# Side-chain edits in a minibinder for a DUF4440 protein

The target is a DUF4440 domain-containing protein from Actinomycetes.

Target sequence: MGVTIAGKTHRACGPANRGRTMATEITADETARSDEAAARGVVDRVNAAWAAHDADAFADAYTEDATMVLSGDRYFTGRETIRAALIQEFQSRHRGTHLLADIVDVRFIGPDAAVLITEGGVLVPGETVPAEERAIRATWTLARQGGEWFIAAYQNTRNVDGKLPGA

Starting binder sequence: GLEYIKKNTAPLVKTLRYSLKDPKSMKTRYKALMQYLNQMESLYLASPEDTKEDLKNVREMKKYLKKEYKKLKKEAKKQ

Computed backbone of the complex, before any changes:
Amino acid sequence: MGVTIAGKTHRACGPANRGRTMATEITADETARSDEAAARGVVDRVNAAWAAHDADAFADAYTEDATMVLSGDRYFTGRETIRAALIQEFQSRHRGTHLLADIVDVRFIGPDAAVLITEGGVLVPGETVPAEERAIRATWTLARQGGEWFIAAYQNTRNVDGKLPGA
Amino acid sequence: GLEYIKKNTAPLVKTLRYSLKDPKSMKTRYKALMQYLNQMESLYLASPEDTKEDLKNVREMKKYLKKEYKKLKKEAKKQ
């Protein structure tokens, strides 16, 4: 079969080369851009919901059976528990705050599943970056359900200068 | 006091009231609210020196939420 020039679209057409047609490559590239936009859209929805202190919009970004594992030994299961947590937290420790969640990695692990890594944390009034003690790195496991992307699992850890576990 | 507990619990009661026409859904929401409050209580108990007021408040919120849930269940039966 012909030598493909590096970085160029492969224009072979025919049954034997279905995954390499220009139309297939455009479709795969369009799907990858659409899926990446959808993953970024989930983070944008969560950030907007947090800024508005809208616990309903926040919880609706999660699957019905989603999990949250949070620093401080917190573990919430189910969309409704997540909703309850944010209702309370937006009246108390999170009131007046914003969320910074910069995507630093996006990996699709199947047609209906993705993993995001974000860095950031909760911003108190006046901050554009979180204080060191509040800085986090987080993993978001996304699931596509009914053509839309939702958070199936979220876990964060403190991303601070500190001691290794066991010190 | 009671006024403070009512203010802080009112949004939680509101989420139950949204399901007034669907007692099964209301029960599910109630269990979720109690799961959250129970976990917060456990965290406060683990650090009692710094959380004495928080522990008192969450316990009062649980009591108030239970009372309001019973009222809503009765209201739902009248539907």

Every verdict on binding here, like every structure, comes from computation rather than measurement.

1. The first candidate makes the edit R29Y in the binder's second helix. R29 rests against the target's E80 and forms a salt bridge with it, while sitting near the target's like-charged R83. Predicted affinity is lower, so the starting design remains the incumbent. The variant cannot be placed reliably on the target, but losing the charge pair is a plausible cause.

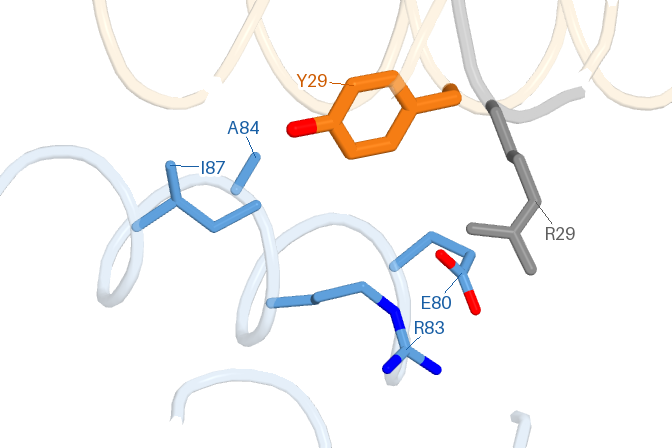
R29Y, with the old side chain in gray, the new one in orange, and target residues E80, R83, A84 and I87 in blue. Only one of the repeated predictions is pictured each time, with dashes for its possible hydrogen bonds; the text counts only contacts that most of the models share.

2. Q35N shortens a second-helix glutamine that hydrogen-bonds to the target's T77 and T81 and leans on the latter. This candidate is a poorer predicted binder and is set aside. No trustworthy bound structure emerges, so it is only a guess that the shorter amide struggles to reach both threonines.

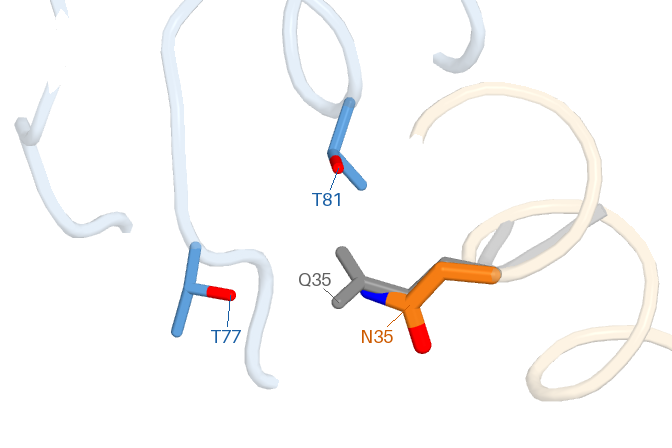
Q35N beside the target's T77 and T81.

3. A32G removes a methyl group that sits against the target's E80 and T81. The candidate ranks higher and becomes the incumbent. Glycine only grazes the target, but binder Q35 gains a hydrogen bond to the backbone of target T77 and binder Q39 meets target R74, while binder P11 leaves target I87. Glycine usually destabilizes a helix, yet here it may let the second helix settle closer to the target.

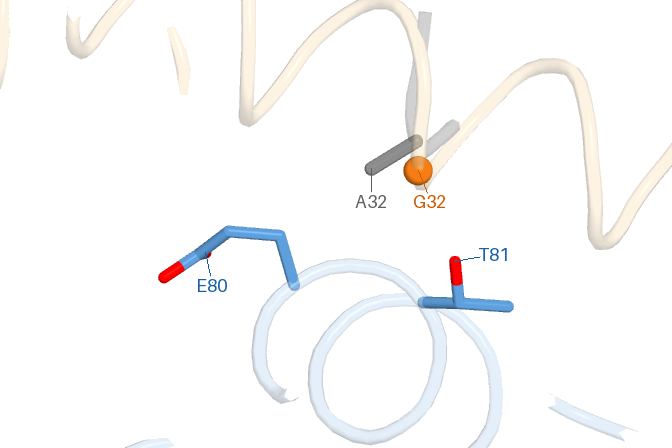
A32G opposite the target's E80 and T81.

4. Next door, L33F puts an aromatic ring in place of a leucine whose only target partner is A84. Predicted affinity is much higher, and the edit is carried forward. F33 lies against the target's E80, R83 and A84, probably covering surface that leucine cannot. On the binder's first helix, N8 gains a backbone hydrogen bond with target Q88, P11 regains target I87 and L12 reaches target A84, although T15 loses touch with I87.

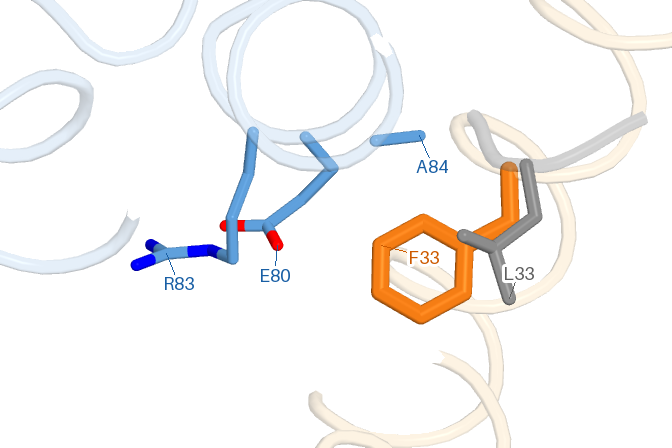
L33F among target residues E80, R83 and A84.

5. Q35N returns, now alongside G32 and F33, with the glutamine still bonded to the target's T77 and T81. This time predicted affinity is essentially unchanged, and the incumbent keeps Q35. Asparagine bonds only to T81, and binder L43 loses contact with target R74. The improved interface nearby may make the T77 bond easier to spare, a reminder that an edit's effect depends on its background.

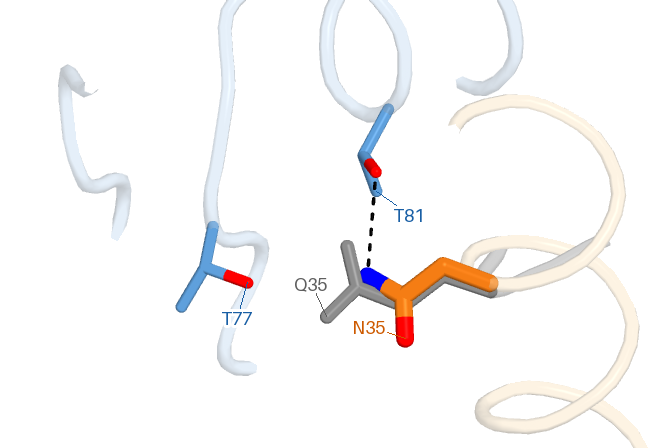
Q35N in the updated binder, with target residues T77 and T81.

6. In the first helix, P11Y replaces a proline nestled against the target's I87 and Q91. The candidate is predicted to bind far more weakly, so proline stays. Tyrosine keeps I87 and adds a hydrogen bond to target D56, but gives up Q91, and binder L43 parts from target R74. The compact proline probably fits this spot in a way that a new hydrogen bond cannot make up for.

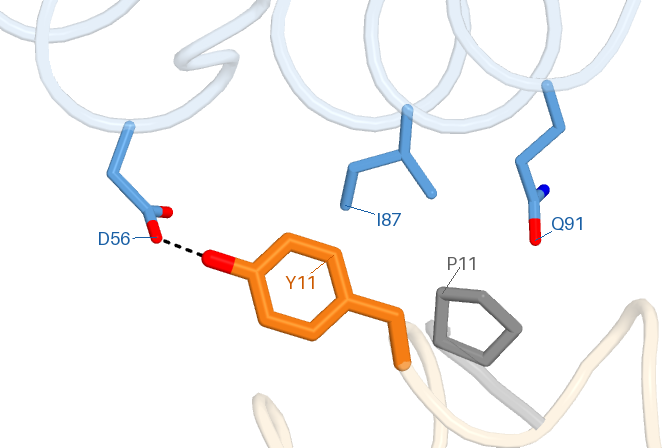
P11Y with the target's D56, I87 and Q91.

7. L12I swaps a first-helix leucine, which touches the target's A84 and I87, for its isomer. The edit is predicted to impair binding severely and is dropped. Isoleucine contacts target Q88 instead, and binder F33 loses the target's E80 and R83. Branching closer to the backbone seems to disturb how the two binder helices meet the target, even though side-chain size stays the same.

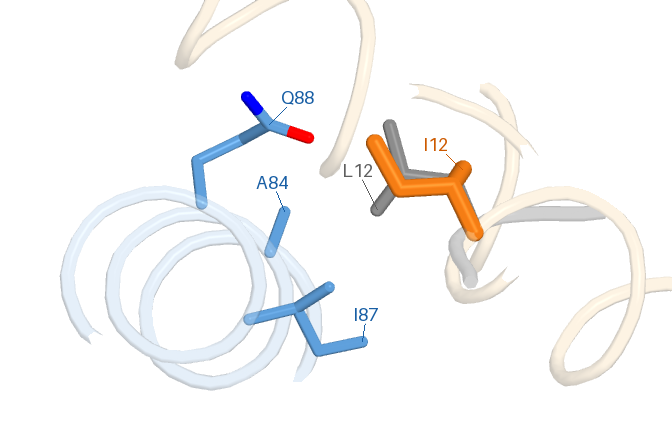
L12I near target residues A84, I87 and Q88.

8. Q39D changes a second-helix glutamine that lies along the target strand at R74, Y75 and F76 and hydrogen-bonds to the Y75 backbone. The candidate ranks far lower and is discarded. Aspartate hardly reaches the target, the binder shifts, its Q35 loses the bond to target T77, and its L43 leaves the target's D73 and R74. A short, charged side chain is probably costly to bury beside this aromatic stretch.

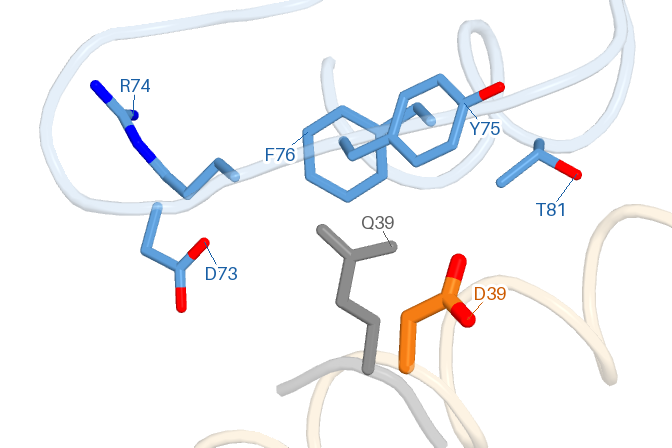
Q39D with the target's D73, R74, Y75, F76 and T81.

9. R29F puts a nonpolar ring where the binder's arginine pairs with target E80. The result is a much poorer predicted binder, and the incumbent stands. Phenylalanine still touches E80 but cannot form a salt bridge, and binder F33 loses target R83. As with tyrosine, aromatic bulk appears to be no substitute for a positive charge.

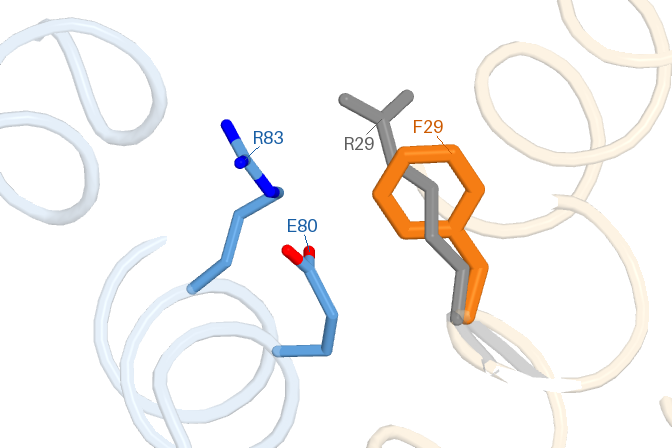
R29F beside the target's E80 and R83.

10. Y18K alters a first-helix tyrosine that has no consistent contact with the target. This candidate is predicted to bind more tightly and takes over as the incumbent. Lysine forms a salt bridge with target D56, and binder T15 regains target I87, while binder L43 loses target R74. The likely benefit is that a previously idle position now supplies a complementary charge.

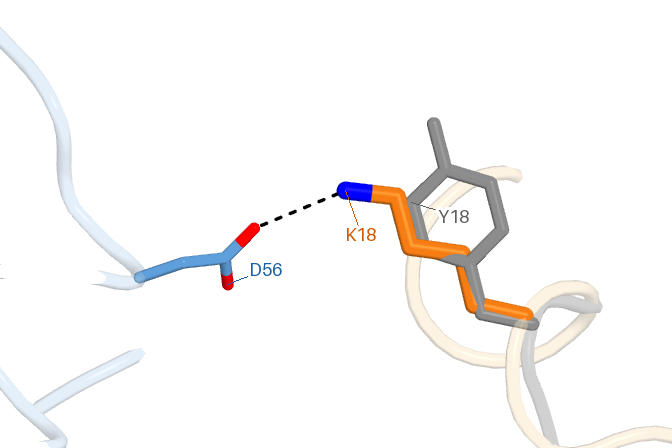
Y18K and the target's D56.

11. R29A trims the arginine that sits between an opposite charge, target E80, and a like one, target R83. Predicted affinity is lower, so R29 is retained. Alanine still touches E80, but the salt bridge is gone and binder T15 slips off target I87. All three uncharged replacements rank lower, which suggests that attraction to E80 outweighs any repulsion from R83.

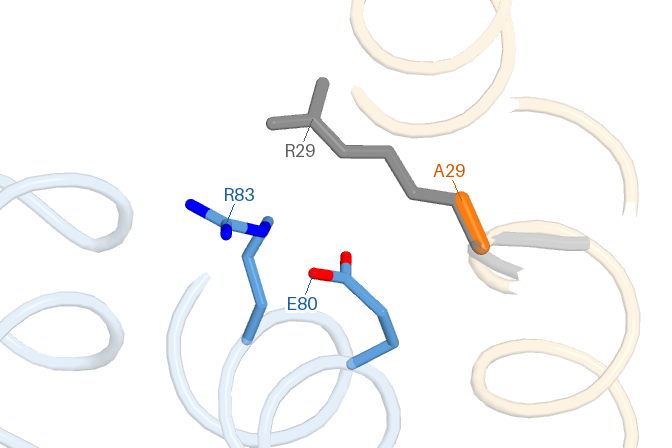
R29A with target residues E80 and R83.

12. Y36P replaces a second-helix tyrosine that spreads across the target's F76, A84, A85 and Q88. The candidate ranks lower and is not kept. Proline touches the target's F76, T81 and A85, and the binder moves: its Y4 takes over target I87 and Q91 from P11, and its N8 loses the backbone bond with Q91. Both the missing ring and proline's tendency to distort a helix could contribute.

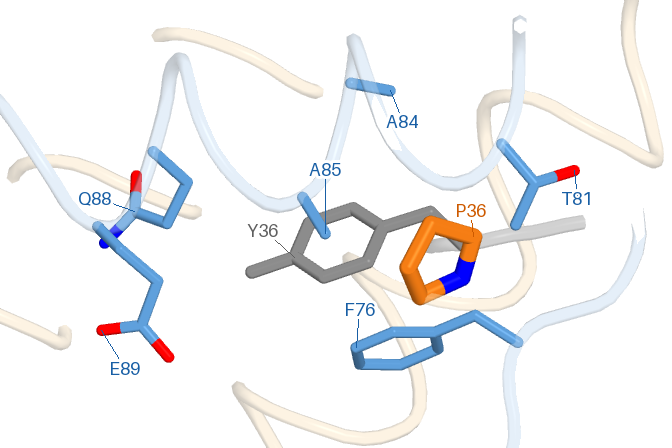
Y36P among the target's F76, T81, A84, A85, Q88 and E89.

13. T28K lengthens a second-helix residue that only brushes the target's E64 and E80. The candidate ranks about level with the incumbent, which stays. Lysine does rest against E64 and form a salt bridge with it, so the contacts alone do not explain the lack of change. Perhaps the attraction only repays the cost of ordering a flexible side chain and displacing its water.

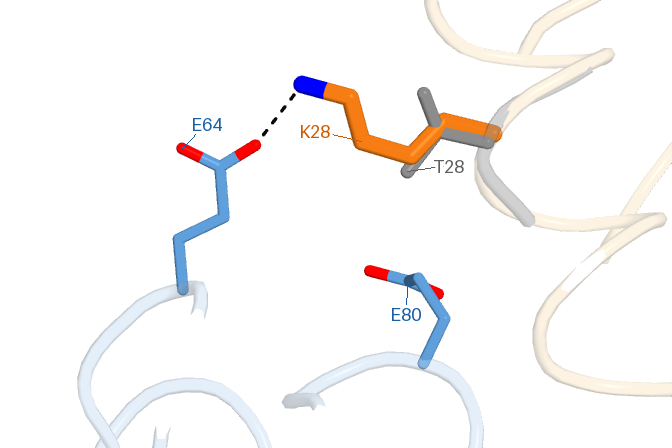
T28K near the target's E64 and E80.

14. L12Y brings a larger, more polar side chain to a leucine that now contacts the target's A84, I87 and Q88. The edit is predicted to impair binding and is left behind. Tyrosine keeps the first two and hydrogen-bonds to the A84 backbone, but loses Q88. Binder F33 also loses target E80, and binder Q39 no longer rests on target Y75. Together with L12I, this suggests that leucine's shape supports the surrounding packing.

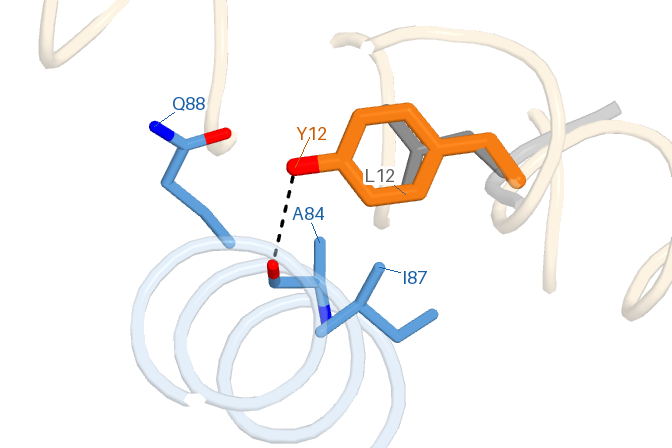
L12Y with target residues A84, I87 and Q88.

15. Q39L removes the binder amide that bonds to the backbone of target Y75, on a side chain lying against Y75 and F76. Predicted affinity is about the same, and the incumbent keeps glutamine. Leucine touches only F76, and binder Q35 loses its bond to target T81. The Y75 bond thus looks dispensable, so aspartate's penalty more likely reflects its charge or short reach.

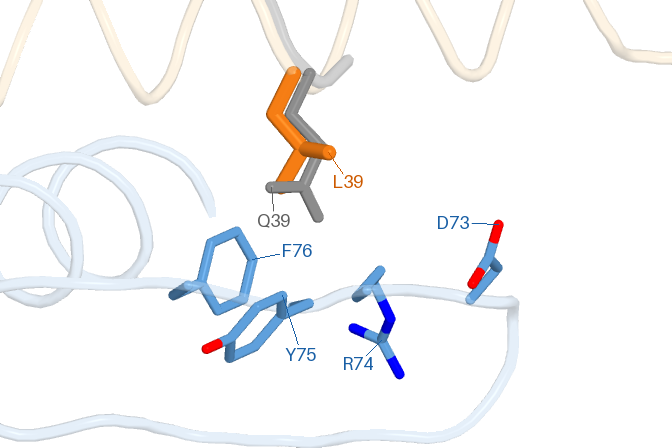
Q39L alongside the target's D73, R74, Y75 and F76.

16. G32L adds a branched side chain where the binder's glycine makes a backbone hydrogen bond with target T81. The candidate is predicted to bind much more weakly, and glycine stays. No dependable bound arrangement is found. Since even alanine ranks below glycine here, the simplest reading is that leucine has no room between the binder and target helices.

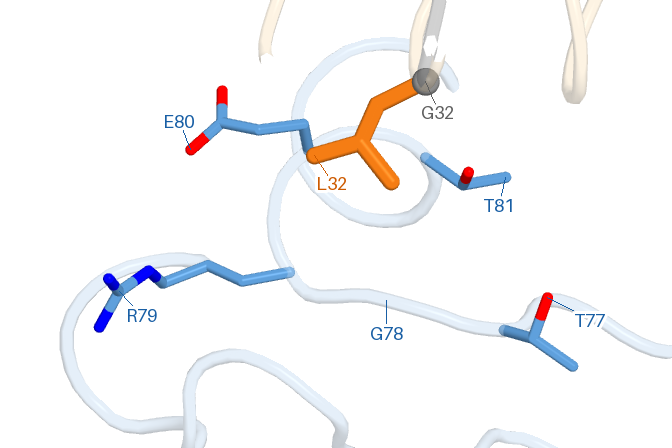
G32L laid onto the incumbent's pose, with target residues T77, G78, R79, E80 and T81.

The best design overall is candidate 10, which carries A32G, L33F and Y18K. It is a far better predicted binder than the start, and its interface is modelled with confidence.

Final binder sequence: GLEYIKKNTAPLVKTLRKSLKDPKSMKTRYKGFMQYLNQMESLYLASPEDTKEDLKNVREMKKYLKKEYKKLKKEAKKQ

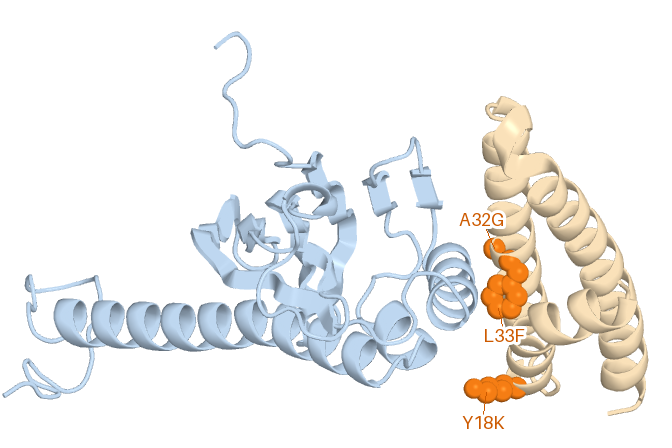
The final complex, with the target in pale blue, the binder in pale orange, and side chains that differ from the start as orange spheres.

The predictions favor a binder that lays two helices closely against the target helix running from E80 to Q91. On the binder's second helix, they favor glycine at 32 opposite target T81, phenylalanine at 33 over target E80, R83 and A84, and tyrosine at 36 spanning target F76 and the helix beside it. On the first helix, compact P11 and leucine at 12 cover the region around target I87, supported by binder N8 and T15.

Positive charges are favored at binder positions 29 and 18, facing target E80 and D56, whereas one at 28 brings no clear predicted gain. Along the target strand and adjoining loop, binder Q35, Q39 and L43 complete the interface, with some latitude: leucine is tolerated at 39, as is asparagine at 35 once G32 and F33 are present. The predictions argue against bulk at 32, an uncharged residue at 29, aspartate at 39, proline at 36, tyrosine at 11, and isoleucine or tyrosine at 12, even when the replacement offers a new hydrogen bond.